The target is an arginine transporter from Alphaproteobacteria, or possibly one domain of it. The site is mostly helical, with aromatic, aliphatic and charged side chains and a few loop residues.

Target sequence: MKTFAFAAALAVFSVPVIEAHAGPIESACLRSDRPGASRGLCGCIQNAADLTLTRGDQKQAARFFRDPHEAQEVRQSDRRRDAAFWERYRRFGATAEAFCS

The binder is a 122-residue nanobody, which starts as: QVQLVETGGGLVQPGGSLRLSCTASGFILRWVYSYWVRQAPGKGLEWLSGIHERSGKKSYARSVKGRFTISRDNAKNTLYLQMNSLQPDDTAVYFCVKHFGILYFSDDSDYWGQGTQVTVSS

Modelled complex:
Amino acid sequence: MKTFAFAAALAVFSVPVIEAHAGPIESACLRSDRPGASRGLCGCIQNAADLTLTRGDQKQAARFFRDPHEAQEVRQSDRRRDAAFWERYRRFGATAEAFCS
Amino acid sequence: QVQLVETGGGLVQPGGSLRLSCTASGFILRWVYSYWVRQAPGKGLEWLSGIHERSGKKSYARSVKGRFTISRDNAKNTLYLQMNSLQPDDTAVYFCVKHFGILYFSDDSDYWGQGTQVTVSS
């Protein structure tokens, strides 16, 4: 009489953890010297950027957190591409002020 | 109401020095981005130097790096621009500017002084 012990192997299903990487605005905001920089605020600002800016625009705007002088240069630029970017950036800023302040 | 008052302008010979002051009322300088711009006769605004909100990290335009030094005294609510080795092309109206806002320059939350004239005689 041979008794087979059924060992119930607990299959640990590894749910793949999709790591959420901080977007370029959130990363720059968190590393910045801005008052009130926090995960909550910087995440909210990233959401505003996702609604108002392309990815390329977000990379450009992220540089402004490190070097505000670059923002001033773009604001004062006569180039049509810079003027167009600046209009989107102002809309981004207005959206962030409305939802994140 | 936020107000900015620039002082320290005037007439100076080439190679001379001036120190500009910008005294603020209505807010604490340490918690804002503060900067200097100038406007020469018939020209647009030129950004010169800025100082970061908490760290006090300083940045300079290439045209003035090594000659100009930005500083602040938070106890006096005062921003300074020390200008050395002045030349005739430094002749301009100099403004201190303070920016609030969640994003740099995205709105009209900049506050400007009335400006102070600097004239470098040739």
């Amino acid at each position: 009489m041979k008794t087979f012990a059924f060992a119930a192997a607990l299959a640990v299903f590894s749910v793949p953890v999709i790591e959420a990487h901080a977007g370029p605005i959130e990363s720059a905001c968190l590393r910045s010297d801005r008052p009130g920089a926090s995960r909550g605020l910087c995440g909210c600002i990233q959401n505003a950027a996702d609604l108002t800016l392309t990815r390329g625009d977000q990379k450009q705007a992220a540089r402004f957190f490190r070097d505000p002088h670059e923002a001033q240069e773009v604001r004062q630029s006569d180039r049509r591409r810079d003027a167009a970017f600046w209009e989107r950036y102002r809309r981004f800023g207005a959206t962030a002020e409305a939802f994140c302040s | 109401q936020v107000q900015l008052v620039e002082t320290g302008g005037g007439l100076v010979q080439p190679g001379g020095s001036l120190r500009l002051s910008c005294t603020a009322s209505g807010f604490i300088l340490r918690w804002v981005y503060s900067y200097w711009v100038r406007q020469a006769p018939g020209k647009g605004l030129e950004w010169l130097s800025g100082i970061h909100e908490r760290s006090g990290k300083k940045s300079y335009a290439r045209s003035v790096k090594g000659r100009f030094t930005i500083s602040r005294d938070n106890a006096k609510n005062t921003l300074y621009l020390q200008m050395n080795s002045l030349q005739p092309d430094d002749t301009a109206v100099y403004f201190c500017v303070k920016h609030f806002g969640i994003l740099y320059f995205s709105d009209d939350s900049d506050y400007w002084g009335q400006g102070t004239q600097v004239t470098v005689s040739s």

Every structure and binding effect described here is computed, and none is measured. Each variant is built on, and compared with, the best design so far, called the template. Numbering runs sequentially along each chain rather than following an antibody scheme, and CDR1 to CDR3 are the nanobody's binding loops.

## Variant 1: Gly101

In the binder's CDR3, Gly101 makes a backbone hydrogen bond to target Arg34. What happens to affinity when we change glycine 101 to leucine?

Prediction: Affinity falls. The variant has no reliable bound pose. Glycine may allow a close approach or a backbone bend that leucine cannot manage. The starting design remains the template.

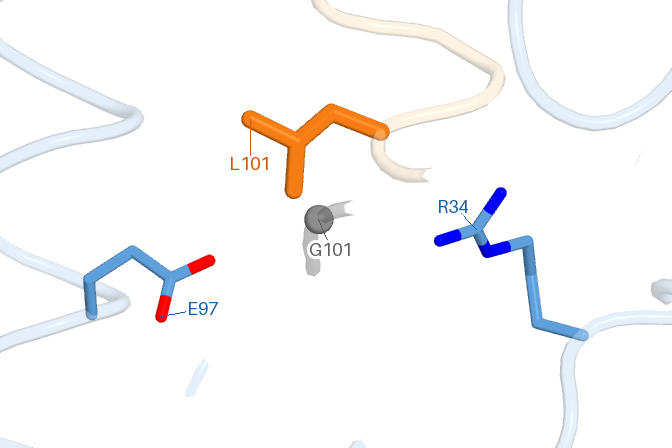
Glycine 101 (gray) to leucine (orange), laid onto the template's pose, with target Arg34 and Glu97 in blue. Only one of the repeated predictions is pictured each time, with dashes for its possible hydrogen bonds; some don't hold up in repeat predictions, and the text doesn't count them.

## Variant 2: Leu103 and Tyr104

Binder Leu103 rests against target Phe65, Tyr89, Phe92 and Gly93. Its CDR3 neighbor Tyr104 touches target Arg34, Phe64, Phe65 and Pro68. Is changing leucine 103 to asparagine and tyrosine 104 to serine neutral for binding?

Prediction: No, it's detrimental. No convincing complex emerges. Small polar groups probably cover this aromatic patch poorly, though the blame cannot be divided between the swaps.

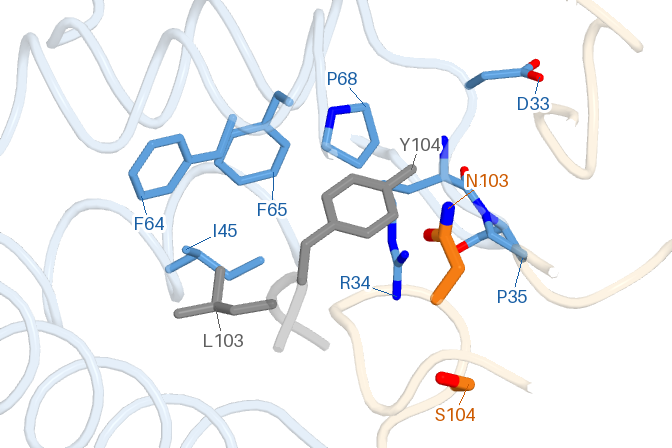
Leucine 103 to asparagine and tyrosine 104 to serine, laid onto the template's pose near target Phe64, Phe65 and Pro68.

## Variant 3: Gly101

Binder Gly101 holds target Arg34 through its backbone alone. Should changing glycine 101 to glutamine keep, gain or lose binding?

Prediction: Likely to lose binding. The binder's placement becomes uncertain. A polar side chain fails as the greasy one does, hinting at a problem of space or backbone shape.

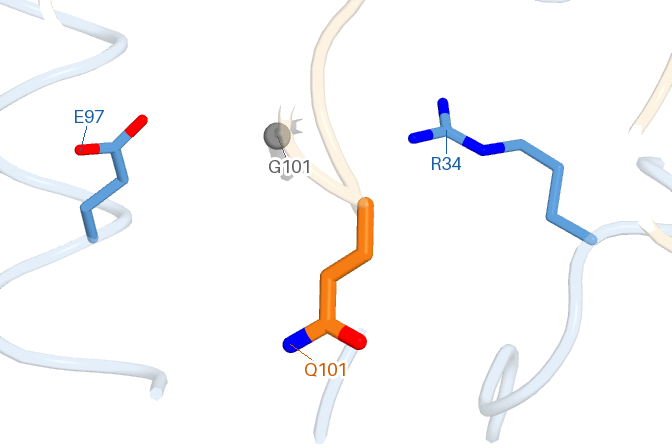
Glycine 101 to glutamine, with target Arg34 and Glu97.

## Variant 4: Glu53

In CDR2, Glu53 forms a salt bridge with target Arg34 and leans on Pro35. How does affinity respond to changing glutamate 53 to arginine?

Prediction: Affinity falls. There is no trustworthy pose to inspect, but a positive charge facing Arg34 plausibly turns attraction into repulsion.

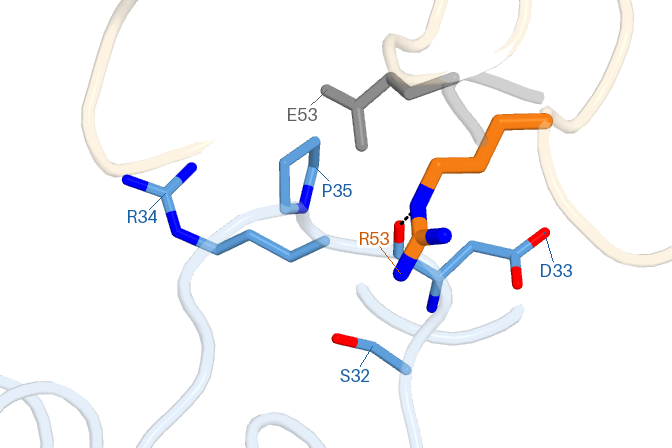
Glutamate 53 to arginine, with target Asp33, Arg34 and Pro35.

## Variant 5: Tyr104

Besides its contacts around target Phe64 and Phe65, binder Tyr104 makes a backbone hydrogen bond to target Tyr89. Is tyrosine 104 to isoleucine a neutral swap?

Prediction: No, it hurts binding. The variant cannot be placed with confidence. Hydrophobicity alone seems insufficient, perhaps because a branched chain cannot fill in for a flat ring.

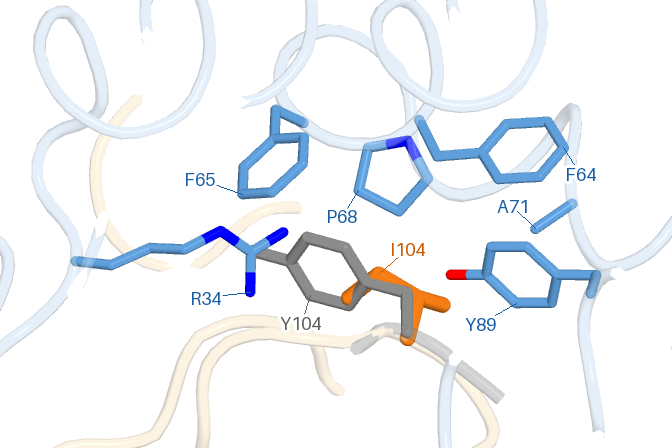
Tyrosine 104 to isoleucine, with target Phe64, Phe65, Pro68 and Tyr89.

## Variant 6: Tyr33 and Arg54

Tyr33 in CDR1 touches target Pro68, while Arg54 in CDR2 pairs with target Asp33 and hydrogen-bonds to the Arg34 backbone. Would tyrosine 33 to glycine plus arginine 54 to histidine keep, gain or lose binding?

Prediction: Likely to lose binding. No dependable pose results. Losing the ring, the positive charge or both could be responsible.

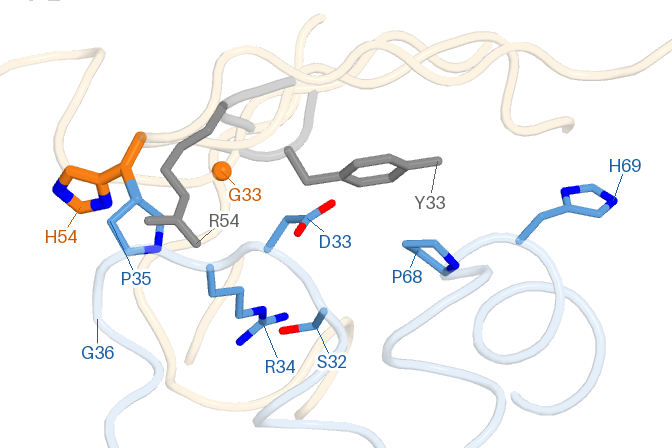
Tyrosine 33 to glycine and arginine 54 to histidine, with target Asp33, Arg34 and Pro68.

## Variant 7: Gly101 and Tyr104

Both of these CDR3 residues contact target Arg34. What happens to affinity with glycine 101 to glutamine and tyrosine 104 to valine together?

Prediction: Affinity falls. The bound arrangement is unclear. The glutamine is already unfavorable alone, and valine does not rescue it.

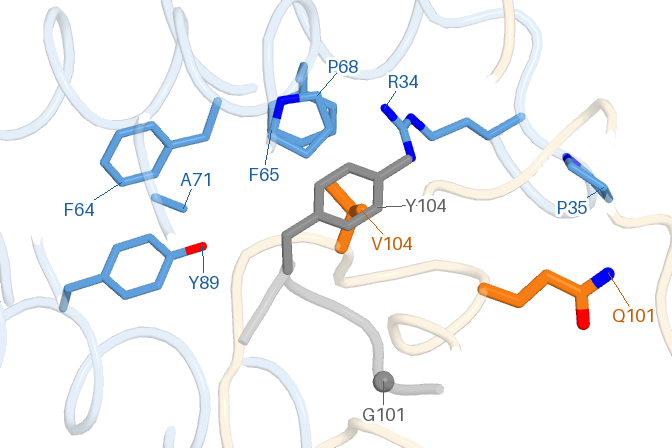
Glycine 101 to glutamine and tyrosine 104 to valine, with target Arg34, Phe64 and Phe65.

## Variant 8: Gly101

Binder Gly101's hydrogen-bond partner, target Arg34, is positively charged. Is glycine 101 to aspartate neutral as far as binding goes?

Prediction: No, it's detrimental. Even a complementary charge yields no credible pose. Target Glu97 might repel it, but a need for glycine's size or flexibility better fits all the replacements.

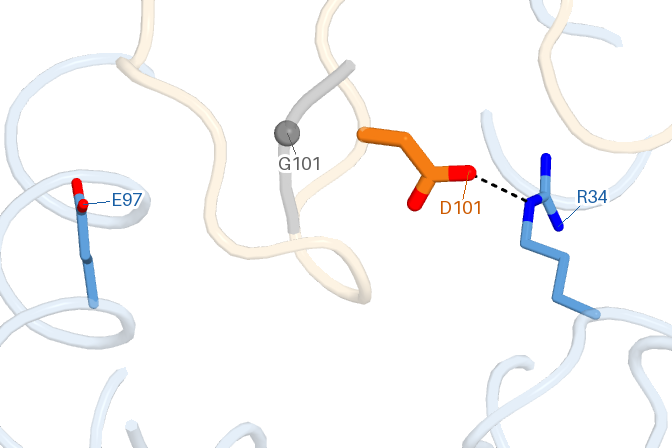
Glycine 101 to aspartate, with target Arg34 and Glu97.

## Variant 9: His52

His52 in CDR2 lies against target Pro68. Is the histidine 52 to serine variant expected to keep, gain or lose binding?

Prediction: Likely to gain binding. Ser52 trades Pro68 for contact and a hydrogen bond with target Asp33. A small hydroxyl suits a carboxylate, which apparently outweighs binder Glu53 now sitting near that same negative charge. This variant becomes the template.

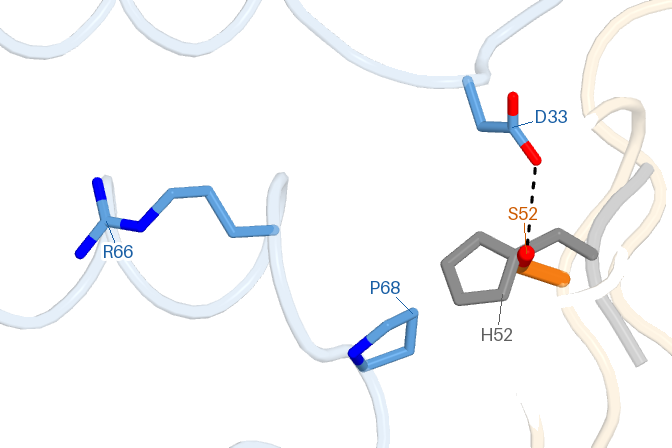
Histidine 52 to serine, with target Asp33, Arg66 and Pro68.

## Variant 10: Trp31

In this template, Trp31 of CDR1 touches target Gly36. What does changing tryptophan 31 to alanine do to affinity?

Prediction: Affinity holds about steady. Ala31 only grazes target Pro35, suggesting that the big ring contributes little. The template keeps tryptophan.

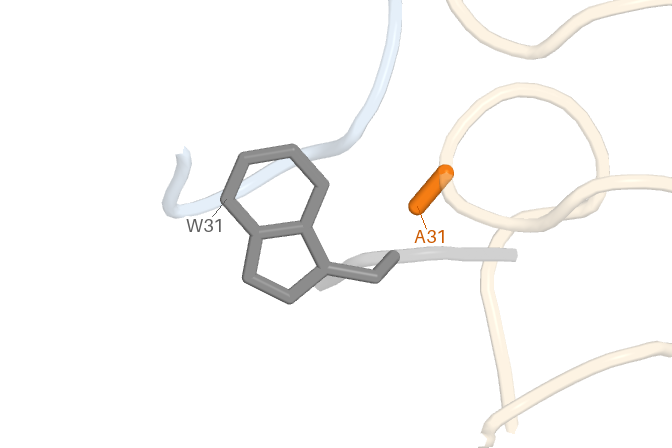
Tryptophan 31 to alanine, with the old binder laid onto the new pose and no target residue close enough to draw.

## Variant 11: Ile102 and Tyr104

In CDR3, Ile102 nestles against target Ile45, Ala96, Glu97 and Cys100, while Tyr104 covers the aromatic patch. Is isoleucine 102 to leucine with tyrosine 104 to proline a neutral change?

Prediction: No, binding suffers. Leu102 trades target Cys100 for Leu41. Pro104 keeps the backbone bond to Tyr89 but otherwise touches only Phe64, and binder Glu53 loses its salt bridge. The missing ring is a plausible cause, though this pair cannot establish that.

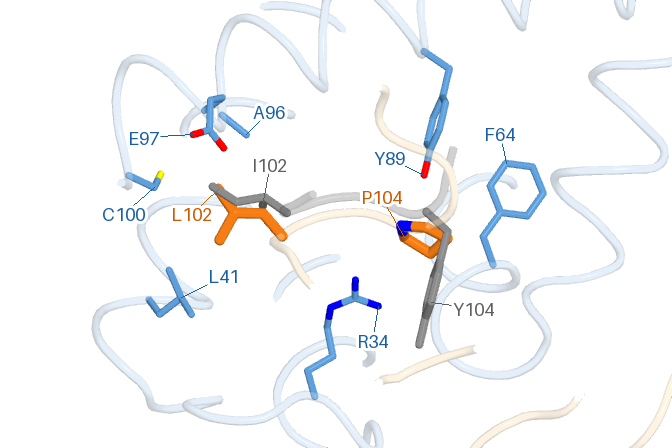
Isoleucine 102 to leucine and tyrosine 104 to proline, with target Leu41, Phe64 and Tyr89.

## Variant 12: Ser59

Ser59 in CDR2 just brushes target Asp67. Should we expect serine 59 to asparagine to keep, gain or lose binding?

Prediction: Likely to keep it. Asn59 touches and hydrogen-bonds to target His69, and binder Lys57 gains a salt bridge to Asp67, while binder Arg54 loses a backbone bond to Asp33. These changes may offset each other. The template keeps serine.

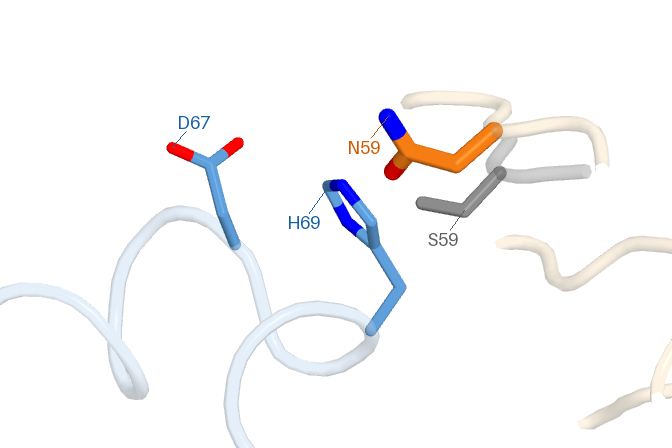
Serine 59 to asparagine, with target Asp67 and His69.

## Variant 13: Trp31 and Tyr104

Binder Trp31 meets target Gly36, and binder Tyr104 meets Arg34, Phe64, Phe65 and Pro68. Where does affinity go with tryptophan 31 to glutamine and tyrosine 104 to methionine?

Prediction: Affinity falls. Gln31 hardly reaches target Pro35, Met104 misses Phe65, and binder Ile102 and Leu103 both lose contacts. Since position 31 tolerates alanine, methionine is the likelier cause, perhaps because tyrosine also braces its neighbors.

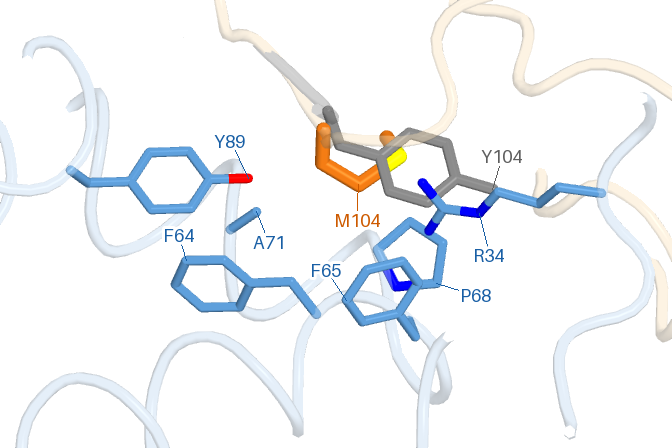
Tyrosine 104 to methionine, with target Arg34, Phe64, Phe65 and Pro68.

## Variant 14: Phe105 and Ser106

In CDR3, Phe105 contacts target Pro68, Ala71, Gln72, Arg75 and Trp86, and Ser106 touches Tyr89. Is phenylalanine 105 to glycine with serine 106 to leucine neutral for binding?

Prediction: No, it's beneficial. Gly105 makes a backbone hydrogen bond to target Arg75, and Leu106 spreads across Trp86, Tyr89 and Arg90. Binder Asp107 gains a salt bridge to Arg75, while Glu53 loses its own to Arg34. Glycine may open access to Arg75 as leucine covers the aromatic surface, but neither swap is tested alone. Both enter the template.

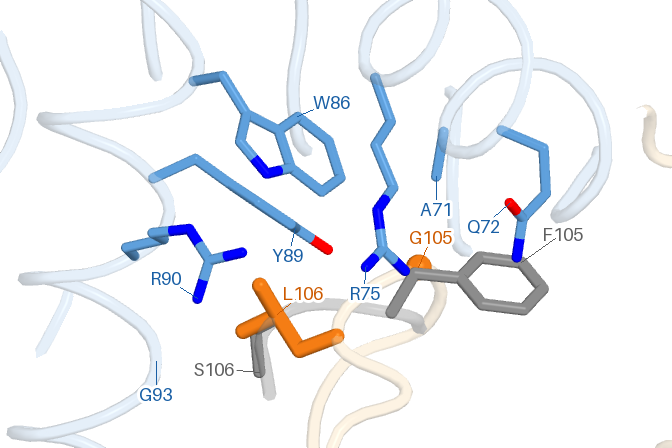
Phenylalanine 105 to glycine and serine 106 to leucine, with target Arg75, Trp86, Tyr89 and Arg90.

## Variant 15: Phe100

Phe100 in CDR3 has no consistent contact with the target. Would phenylalanine 100 to serine keep, gain or lose binding?

Prediction: Likely to gain binding. Ser100 makes no consistent contact either, so the contacts do not explain the gain. An effect on loop shape is possible. The swap joins the template.

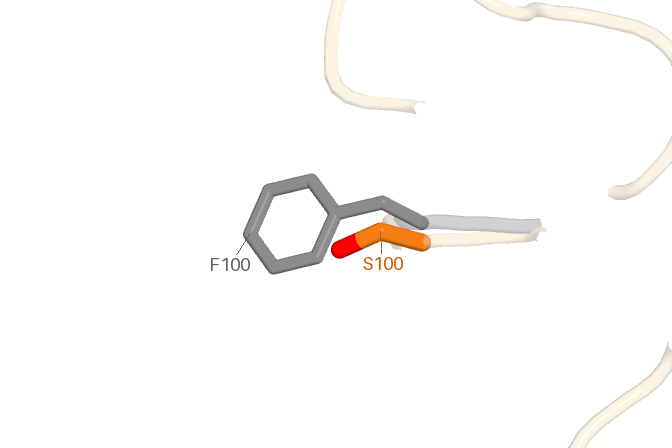
Phenylalanine 100 to serine, with no target residue near enough to show.

## Variant 16: Ile102

Binder Ile102 sits against target Ile45, Ala96, Glu97 and Cys100, with backbone bonds to Arg34 and Glu97. What happens to affinity with isoleucine 102 to leucine alone?

Prediction: Affinity holds about steady. Leu102 preserves those contacts, although binder Gly101 loses its bond to Arg34. Either isomer seems to fit, which points to proline as the trouble in variant 11. The template keeps isoleucine.

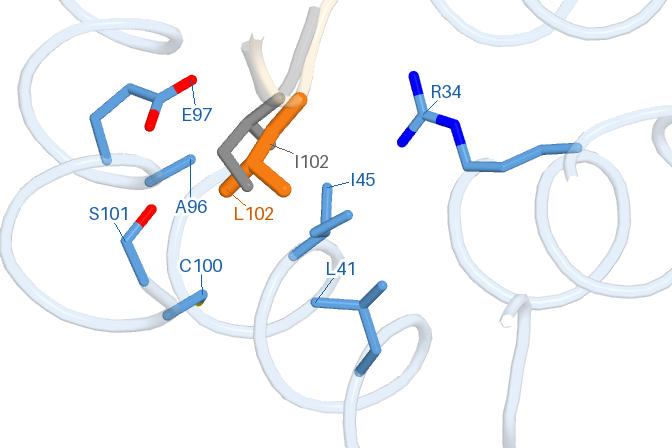
Isoleucine 102 to leucine, with target Ile45, Ala96, Glu97 and Cys100.

## Variant 17: Ser59

Binder Ser59 now rests against target His69. Is serine 59 to leucine a neutral swap?

Prediction: No, it's strongly detrimental. Leu59 touches both target Asp67 and His69. Since the similarly sized asparagine is tolerated in an earlier template, the likely cost is covering polar groups with a side chain that offers no hydrogen bonds.

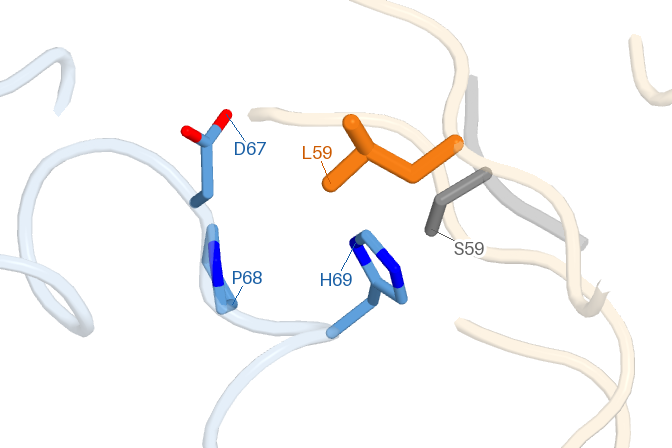
Serine 59 to leucine, with target Asp67, Pro68 and His69.

## Variant 18: Gly105

Binder Gly105 bonds to target Arg75 through its backbone. Is glycine 105 to alanine expected to keep, gain or lose binding?

Prediction: Likely to lose binding. Ala105 touches target Ala71, Gln72 and Trp86, but Arg75 loses both that backbone bond and its salt bridge with binder Asp107. Both are also absent with phenylalanine here, so even a methyl group may obstruct the arrangement.

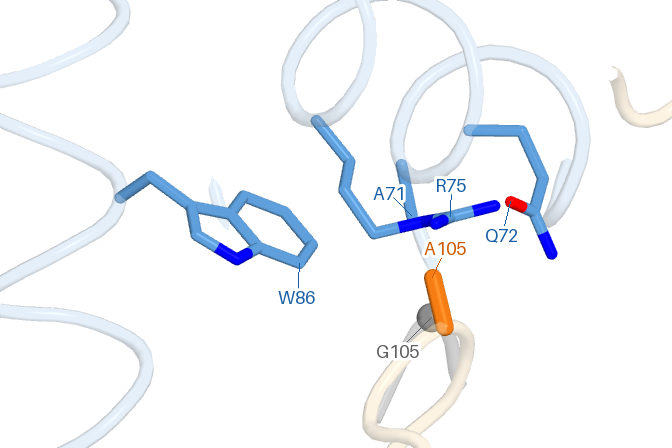
Glycine 105 to alanine, with target Ala71, Gln72, Arg75 and Trp86.

## Variant 19: Leu103

Binder Leu103 still lies among target Phe65, Tyr89, Phe92 and Gly93. How does affinity respond to changing leucine 103 to isoleucine?

Prediction: Affinity falls. Ile103 gains target Ala96 and a backbone bond to Glu97 but loses Phe65. Backbone bonds from binder Trp47 to target Gln76 and from Gly101 to Arg34 also disappear. Branching nearer the backbone probably changes how the loop sits. The template keeps leucine.

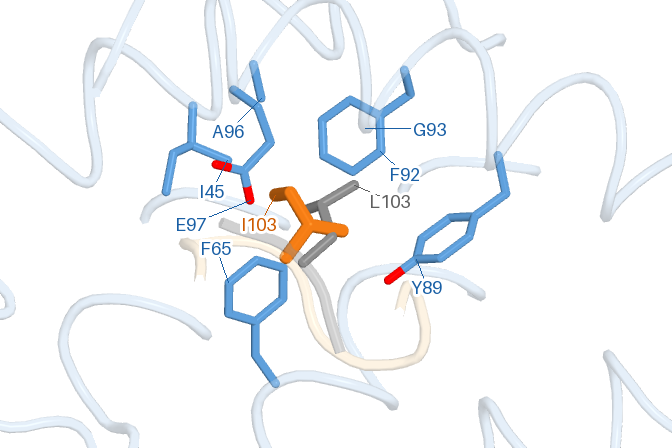
Leucine 103 to isoleucine, with target Phe65, Tyr89, Phe92 and Ala96.

## What this target wants

The best design is variant 15, which combines histidine 52 to serine, phenylalanine 100 to serine, phenylalanine 105 to glycine and serine 106 to leucine. It is predicted to bind far better than the start, with a confidently modelled interface.

Final sequence: QVQLVETGGGLVQPGGSLRLSCTASGFILRWVYSYWVRQAPGKGLEWLSGISERSGKKSYARSVKGRFTISRDNAKNTLYLQMNSLQPDDTAVYFCVKHSGILYGLDDSDYWGQGTQVTVSS

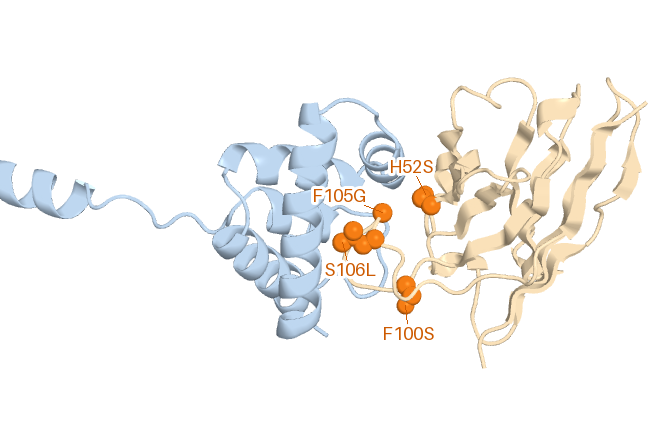
The final complex, with the target pale blue, the binder pale orange and side chains that differ from the start as orange spheres.

The predictions favor an interface carried by CDR3. They call for isoleucine or leucine at binder position 102 against target Ile45 and Ala96, leucine at 103 among Phe65, Tyr89 and Phe92, and tyrosine at 104 over Phe65 and Pro68. Glycines at 101 and 105 flank this stretch and make backbone bonds to target Arg34 and Arg75. Alongside Gly105, leucine at 106 covers target Trp86 and Tyr89, and aspartate at 107 pairs with Arg75. Serine is preferred to phenylalanine at 100, for unclear reasons.

In CDR2, the predictions favor polar residues: serine at 52 facing target Asp33, glutamate over arginine at 53 beside Arg34, and serine or asparagine at 59 near His69. The large ring of binder Trp31 appears dispensable.

They argue against adding a side chain at 101 or 105, replacing Tyr104 with a nonaromatic residue, moving the branch at 103 and, most strongly, putting leucine at 59. Extra contact does not by itself improve predicted binding, especially when it displaces a polar interaction or puts grease against a charge.